Q: The target is the CRISPR-associated endoribonuclease Cas2 from Streptococcus mutans: MRMILMFDMPTDTAEERKAYRKFRKFLLSEGFIMHQFSVYSKLLLNNSANTAMIARLKENNPKKGNITLLTVTEKQFARMIYLNGERDTSIANSDSRLVFLGEAFPDET

The starting binder is an antibody Fv: VH: QVQLVQSGAEVKKPGSSVKVSCKASGGSFSRYTSHWVRQAPGQGLEWMGGIAALAEMIDYNQRFKGRVTITADESTSTAYMELSSLRSEDTAVYYCARAAIFPGGIEGFQYWGQGTLVTVSS VL: DIVMTQTPLSLSVTPGQPASISCRSSQSLLGLFGIQKLHWYLQKPGQSPQLLIYFGSNRLSGVPDRFSGSGSGTDFTLKISRVEAEDVGVYYCMQLILLRATFGQGTKLEIK

A model of the two together, with the target as the first chain:
Amino acid sequence: MRMILMFDMPTDTAEERKAYRKFRKFLLSEGFIMHQFSVYSKLLLNNSANTAMIARLKENNPKKGNITLLTVTEKQFARMIYLNGERDTSIANSDSRLVFLGEAFPDET
Amino acid sequence: QVQLVQSGAEVKKPGSSVKVSCKASGGSFSRYTSHWVRQAPGQGLEWMGGIAALAEMIDYNQRFKGRVTITADESTSTAYMELSSLRSEDTAVYYCARAAIFPGGIEGFQYWGQGTLVTVSS
Amino acid sequence: DIVMTQTPLSLSVTPGQPASISCRSSQSLLGLFGIQKLHWYLQKPGQSPQLLIYFGSNRLSGVPDRFSGSGSGTDFTLKISRVEAEDVGVYYCMQLILLRATFGQGTKLEIK
Repeated sequence: MRMILMFDMPTDTAEERKAYRKFRKFLLSEGFIMHQFSVYSKLLLNNSANTAMIARLKENNPKKGNITLLTVTEKQFARMIYLNGERDTSIANSDSRLVFLGEAFPDET
Repeated sequence: QVQLVQSGAEVKKPGSSVKVSCKASGGSFSRYTSHWVRQAPGQGLEWMGGIAALAEMIDYNQRFKGRVTITADESTSTAYMELSSLRSEDTAVYYCARAAIFPGGIEGFQYWGQGTLVTVSS
Repeated sequence: DIVMTQTPLSLSVTPGQPASISCRSSQSLLGLFGIQKLHWYLQKPGQSPQLLIYFGSNRLSGVPDRFSGSGSGTDFTLKISRVEAEDVGVYYCMQLILLRATFGQGTKLEIK
């Protein structure tokens, strides 16, 4: 299993910047890999590890901005399809577009 | 709108150091990475290093063998590049540039300073 | 480090004709969500570089639509459908992954 974490928050004040740095350090200490400044991932052994990780993330939540978690199987992650290399401001104003083939969306589970 | 203003041209002797400043006006300094790019006369662009002050990350081009130090001062929205042990081949225009960190901005070097000429001569 | 190789290094074009510049990276520039970490710049004579294309194919606002970027992975192309006199200068591709960047050698575009 792989958890994908997308993270952005306000950084206008020194307190907000400190909170950003603390949470980022927490992610790295938990074994997350930084892919982009706003995108992290971690390999998880099973559903129990995923549930435990979510609990630790909630406990360490900076309580500002947007933190989004998506956990997928390694099979689903490997089947990721990119329709083009560029981004439009699609769902959630992301710079990426994702489609999971065969596991298409949660309604197949 | 982001504008980057660099410190003025400098003439230096071999073996000395130079420190170039790059002050950002407009936008949020913490939402960008700051980069230094140099261009020797008649040559291409050479990336020297970058800093993400918010994330406390710094990276350098190894071709400078630790002669480059990049710092940032968030309170003044200013990035700095110091090049030590100057040689005649360090004569170049030094640019600062910025790339967005977060979605909604452009990760390429969208904003560039005017450039700072550093001349190294004996 | 990722090596960026541009071809040609010099290009002389009759006004109104198309131009094409190739950029190859030593490894894939495809990011986690299919983002191509490749950008194109123009440096006009006596000026700072300016961003034209980001993420392989996105034109920066204000860049004429005669400029287009394409490609993926390791092979990228910048095209100018009809070269104008104002397009003269040196074109650079650049990879940027997190904080680390590498420029291509540059392609000098001249008008015949």

Where does it sit?

A: The heavy chain (HC) meets target D8 to T11, a basic helical stretch from R17 to K25, and F37. The light chain (LC) also reaches F37, plus I4, V39, F77 and Y82. Binder residues carry HC or LC and are numbered sequentially along each chain; unprefixed residues are the target's. All structures and binding changes here are computed predictions, not measurements.

Q: What does HC R31->N/HC L54->Q/HC F102->H/LC L98->V do to target engagement?

A: Far weaker engagement is predicted. The original residues supply a salt bridge to D8 and packing around Y20 and F37. The variant cannot be placed reliably, so no single substitution can be blamed.

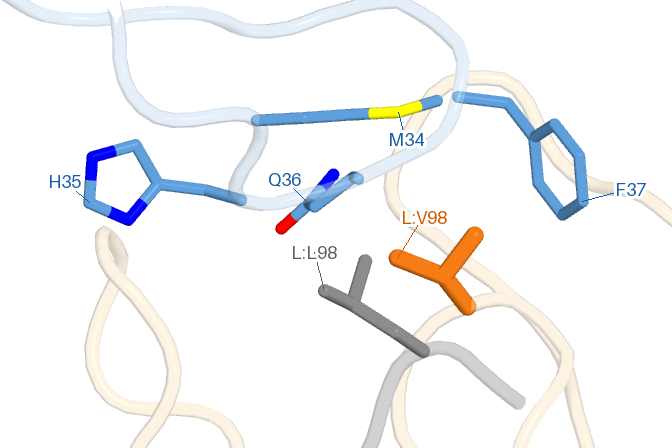
LC L98->V is shown near M34, Q36 and F37, with the old side chain gray, the new one orange and target residues blue. The close-ups each come from a single predicted structure, whose polar contacts are dashed; a bond that most other predictions lack is treated as absent in the text.

Q: How would HC F102->K/LC F33->E/LC F55->W/LC L98->V change engagement?

A: It greatly weakens modelled engagement, and the pose shifts. Charged residues that only graze the target replace rings that rested on D8 and Y20 (HC F102) and on I4 and V39 (LC F33), a plausible cost. LC V98 keeps only M34, and LC 55 makes no stable contact either way.

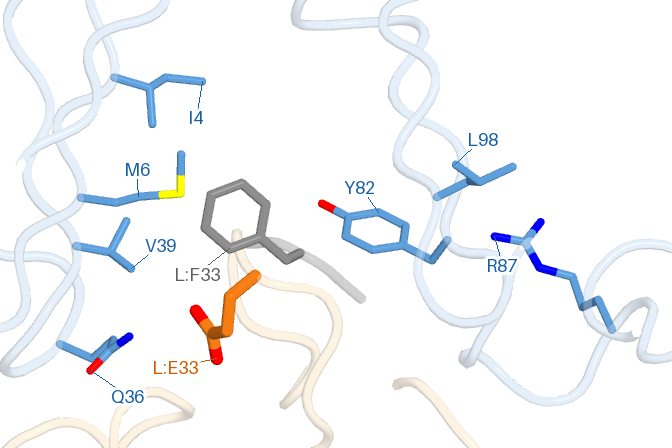
LC F33->E is shown with I4, V39 and Y82.

Q: Would HC I101->M bind less well than the starting design?

A: No, it is predicted to bind better and becomes the reference, the design that variants build on. Both residues lie against F37. Flexible methionine may fit the ring more comfortably, but the pose shifts and the contacts show no clear gain.

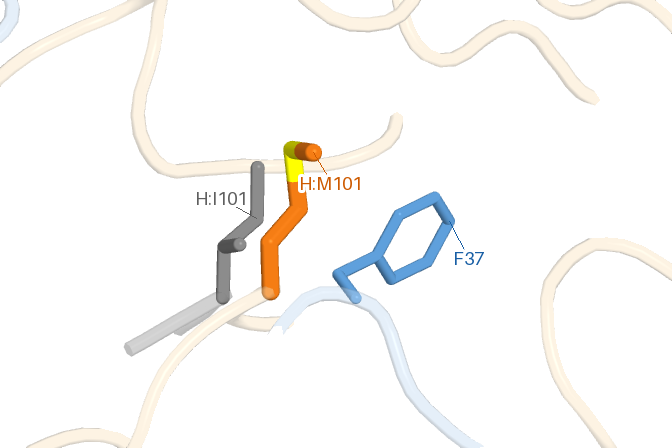
HC I101->M is shown beside F37.

Q: Is HC M101->L an improvement or a regression?

A: A predicted regression, so methionine stays. Leucine still meets F37 and neighbouring residues gain packing, but HC E56 loses its salt bridge to K25, which may contribute.

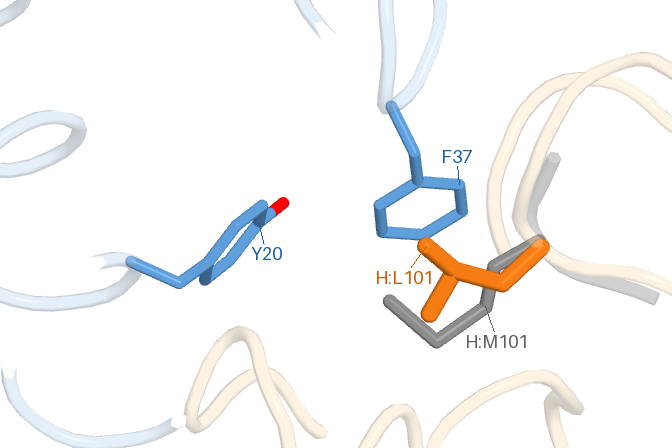
HC M101->L is shown with Y20 and F37.

Q: Would HC A55->D/HC F102->K/LC G34->W/LC I35->D raise or lower binding?

A: It is expected to lower it. The aspartates form salt bridges with R24 and R97, and the tryptophan covers M80 and Y82. However, HC K102 gives up the ring's packing, and in the shifted pose HC R31 lets go of D8 and M9. Those losses may outweigh the gains.

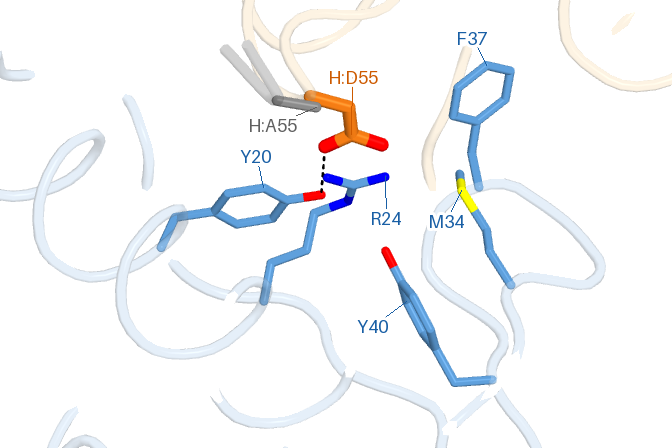
HC A55->D is shown with Y20 and R24.

Q: What is the consequence of HC A53->V/HC M101->L/LC G31->A/LC I35->D?

A: Slightly stronger predicted engagement, so all four enter the reference. HC V53 keeps the backbone hydrogen bond to R21, HC L101 stays on F37, and both new LC residues brush Q36. The pose shifts, bringing LC L32 onto M80. No substitution can take the credit, and the leucine alone was unfavorable.

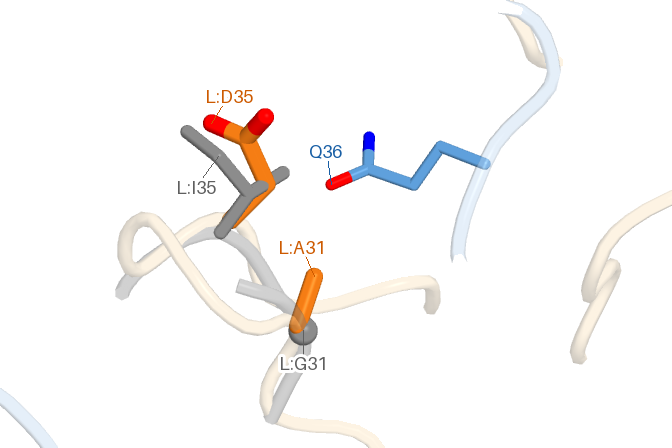
LC I35->D/LC G31->A is shown near Q36, with the old binder overlaid on the new pose.

Q: How would HC V53->W change engagement?

A: Predicted engagement is about unchanged, so valine stays. Tryptophan leans on R17, but the backbone bond to R21 goes, as do salt bridges to R17 and K25, perhaps an even trade.

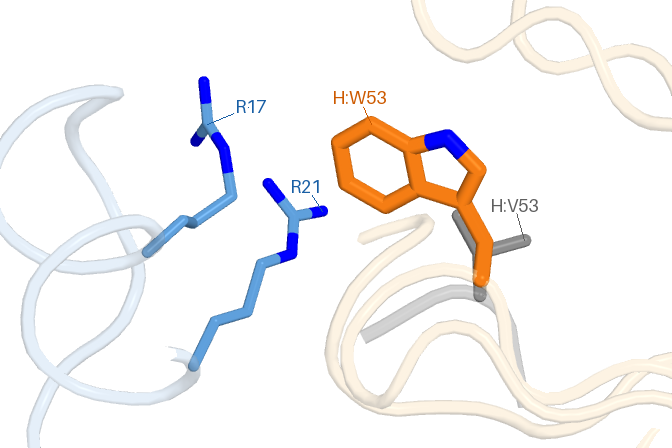
HC V53->W is shown with R17 and R21.

Q: Would HC G104->P bind less well than the reference?

A: No, about as well in the prediction, and it is not kept. Neither residue holds a target contact, and the loop seems to tolerate proline's stiffer backbone.

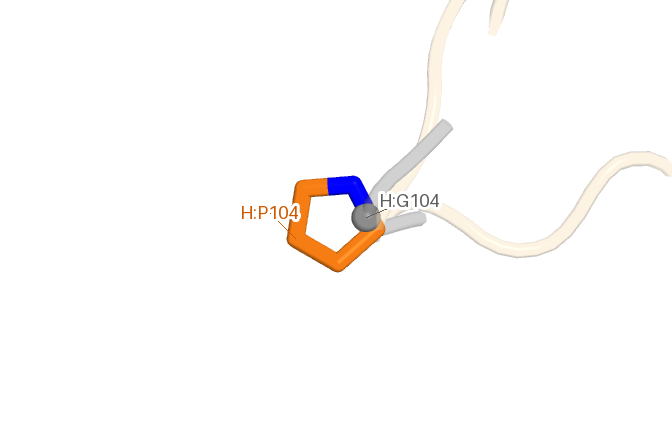
HC G104->P is shown with no target residue close enough to draw.

Q: Is LC A31->W an improvement or a regression?

A: A computed regression. Alanine skims Q36 and Y82, whereas tryptophan presses on Q36 and hydrogen-bonds to the H35 backbone. Its bulk may force the accompanying shift, in which LC L30 leaves Y82 and HC E56 leaves K25.

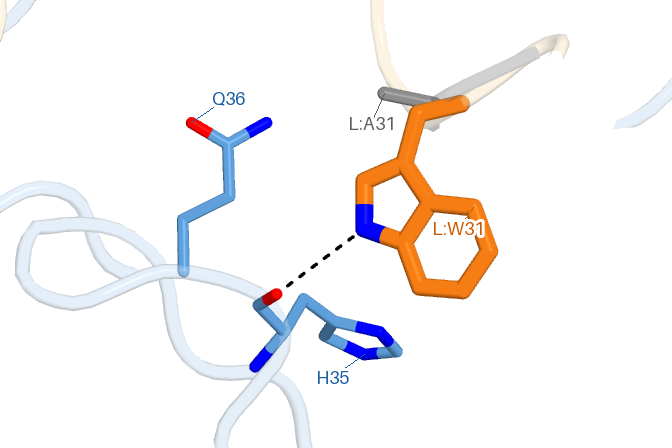
LC A31->W is shown with H35 and Q36, with the old binder overlaid on the new pose.

Q: Would HC F102->T raise or lower binding?

A: Probably lower it, though this prediction is uncertain. Phenylalanine spans D8 and Y20, while threonine hardly reaches D8, suggesting it is too small for the space.

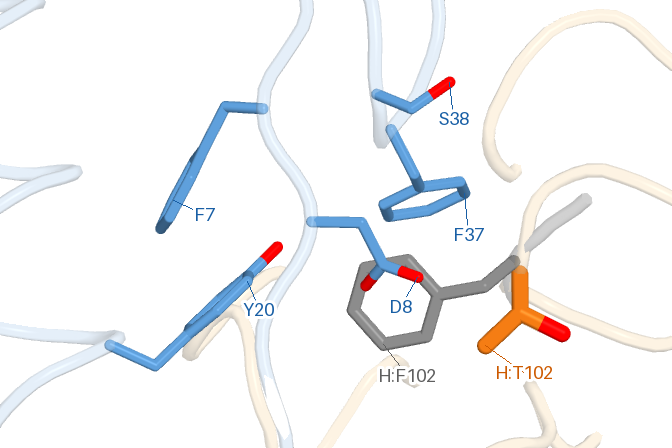
HC F102->T is shown with D8, Y20 and F37.

Q: What follows from LC Q36->N?

A: Essentially no predicted change, so glutamine stays. It only grazes N84 and G85, and the shorter asparagine still grazes N84, so little seems at stake.

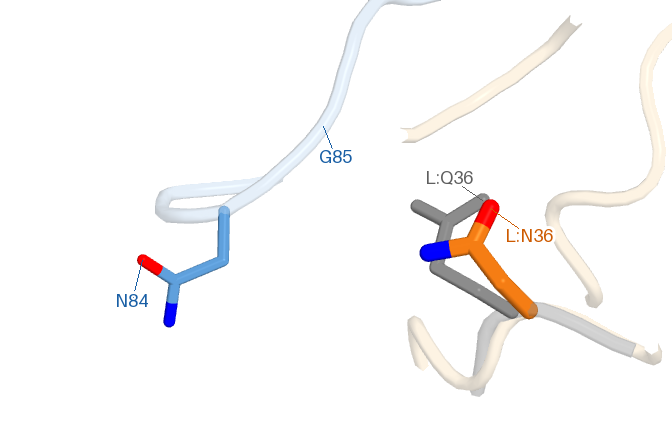
LC Q36->N is shown with N84 and G85.

Q: How would LC K37->S change engagement?

A: It weakens modelled engagement. Lysine's light touch on target Q36 disappears, the pose shifts, and HC salt bridges to R21 and K25 break. Lysine may help orient the binder, since its own contact hardly explains the result.

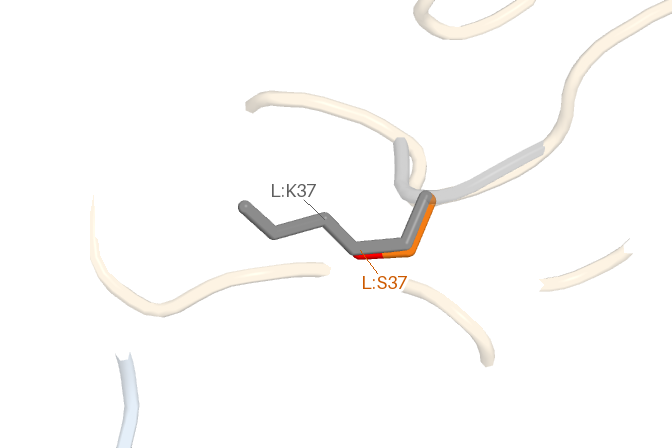
LC K37->S is shown with the old binder overlaid on the new pose and no target residue nearby.

Q: Would HC T33->S bind less well than the reference?

A: No, it is predicted to bind better and becomes the reference. Serine gives up threonine's contact with F37, while HC F102 settles onto that ring and HC R31 gains a hydrogen bond to T11. Removing a methyl group may let these neighbours seat better.

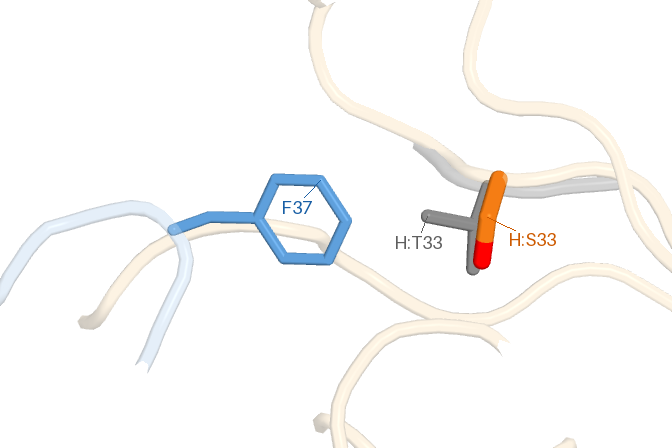
HC T33->S is shown beside F37.

Q: Is HC R31->K an improvement or a regression?

A: A predicted regression. Arginine pairs with D8 and hydrogen-bonds to T11 and the M9 backbone, while lysine merely brushes T11 and D12. The charge is the same, so arginine's branched tip, with its several hydrogen-bond donors, is probably what matters.

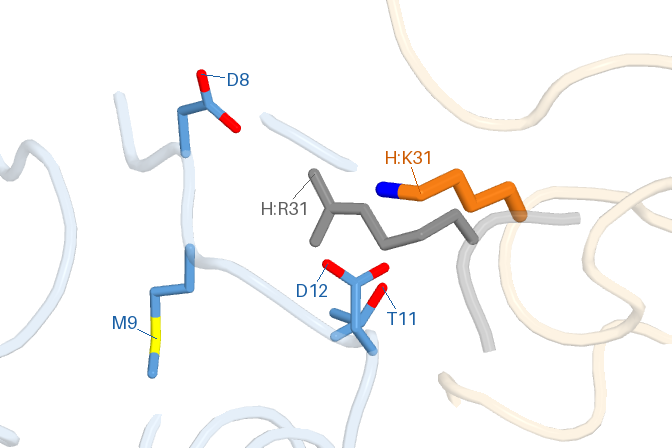
HC R31->K is shown with D8, M9, T11 and D12.

Q: Would HC L54->W raise or lower binding?

A: It is expected to lower it sharply. Tryptophan keeps leucine's contacts with T11, R17, Y20 and R21 and adds F37. Yet HC R31 loses its bond to T11, HC V53 its bond to R21, and HC A55 its packing against R24, which suggests crowding.

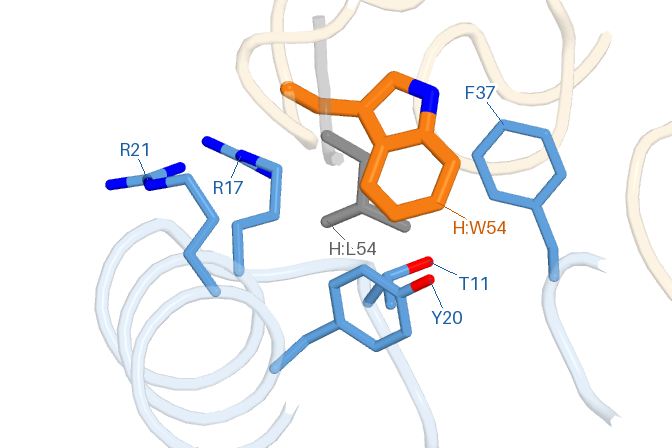
HC L54->W is shown with T11, R17, Y20 and F37, with the old binder overlaid on the new pose.

Q: What is the consequence of LC L32->I?

A: Little change is predicted, and leucine stays. Packing moves from I4, F77 and M80 to H35, while the backbone hydrogen bond to Y82 survives. Either hydrophobic shape appears acceptable.

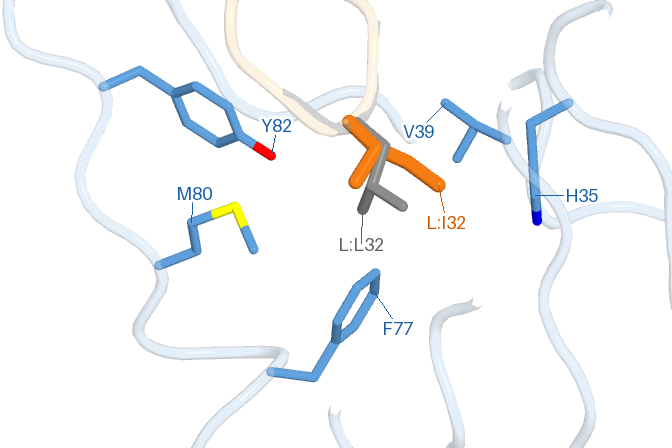
LC L32->I is shown with H35, F77, M80 and Y82, with the old binder overlaid on the new pose.

Q: How would HC A55->L change engagement?

A: It leaves computed engagement about the same, so alanine stays. Leucine retains R24 and F37 and adds Y20, but HC A52 comes off F37 and HC M57 off R24, possibly cancelling the gain.

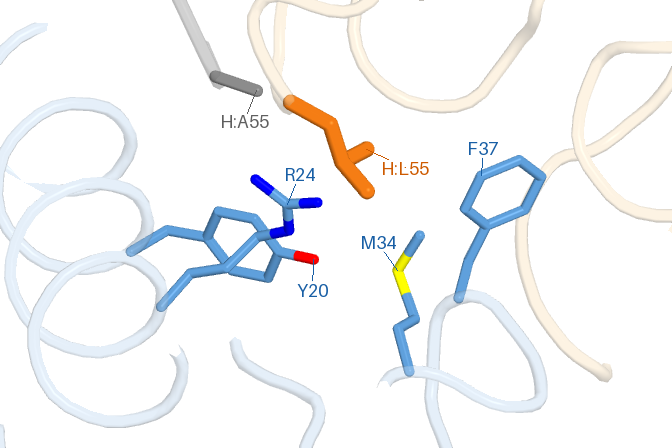
HC A55->L is shown with Y20, R24 and F37.

Q: Would HC F102->N bind less well than the reference?

A: Yes, less well by prediction. Asparagine keeps D8 but loses Y20 and F37, aromatic partners that likely suit another ring better than a small amide.

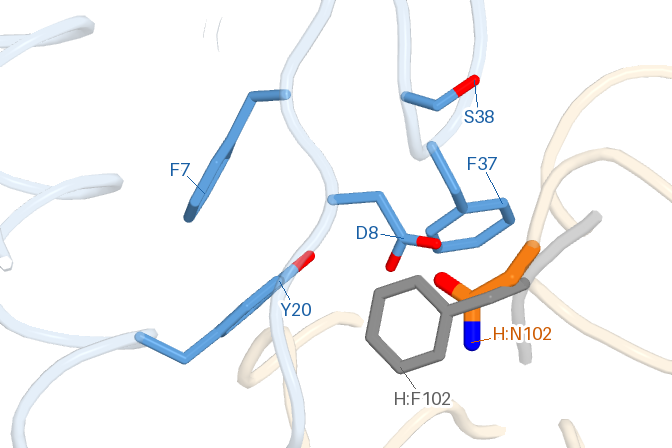
HC F102->N is shown with D8, Y20 and F37.

Q: Is HC R31->D/HC V53->D/HC F102->R/LC L32->V an improvement or a regression?

A: A large predicted regression. HC R102 takes over the bonds to D8, M9 and T11 that HC 31 loses, but abandons Y20 and F37. HC D53 adds a salt bridge to R21, and LC V32 moves its packing to H35 and V39. Relocating the arginine may not repay the lost aromatic packing, though the four effects cannot be separated.

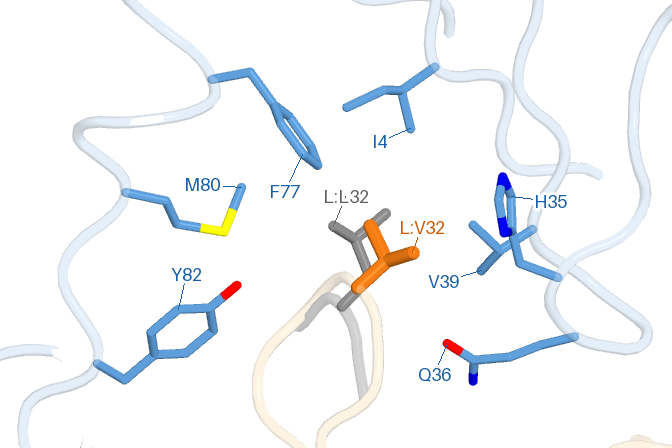
LC L32->V is shown with H35, V39, F77 and Y82.

Q: Which design comes out best?

A: The one carrying HC T33->S/HC A53->V/HC I101->L/LC G31->A/LC I35->D, which is predicted to bind far better than the start, with a confidently modelled interface: VH: QVQLVQSGAEVKKPGSSVKVSCKASGGSFSRYSSHWVRQAPGQGLEWMGGIAVLAEMIDYNQRFKGRVTITADESTSTAYMELSSLRSEDTAVYYCARAALFPGGIEGFQYWGQGTLVTVSS VL: DIVMTQTPLSLSVTPGQPASISCRSSQSLLALFGDQKLHWYLQKPGQSPQLLIYFGSNRLSGVPDRFSGSGSGTDFTLKISRVEAEDVGVYYCMQLILLRATFGQGTKLEIK

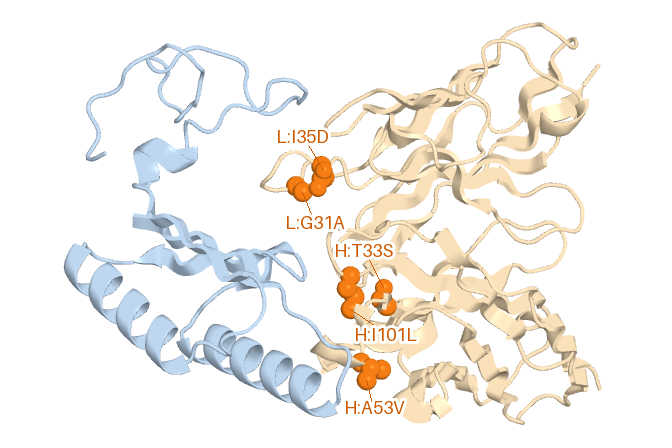
The final complex is shown with the target pale blue, the binder pale orange and the substituted side chains as orange spheres.

Q: What does this target want from a binder?

A: The predictions favor arginine at HC 31 for D8, M9 and T11, phenylalanine at HC 102 against D8, Y20 and F37, and a leucine-sized residue at HC 54. They favor nonpolar packing around F37, including HC 101, LC L98 and LC L99, with a small serine at HC 33. At HC 101, methionine wins the single comparisons, although the best design carries leucine.

In that design, acidic HC E56 and HC E74 pair with the basic helix, while hydrophobic LC L32 and LC F33 cover the patch around I4, V39 and F77.

The predictions argue against tryptophan at HC 54 or LC 31, polar or charged replacements for HC F102, and trimming LC K37 to serine. New contacts tend not to help when existing ones are lost in exchange.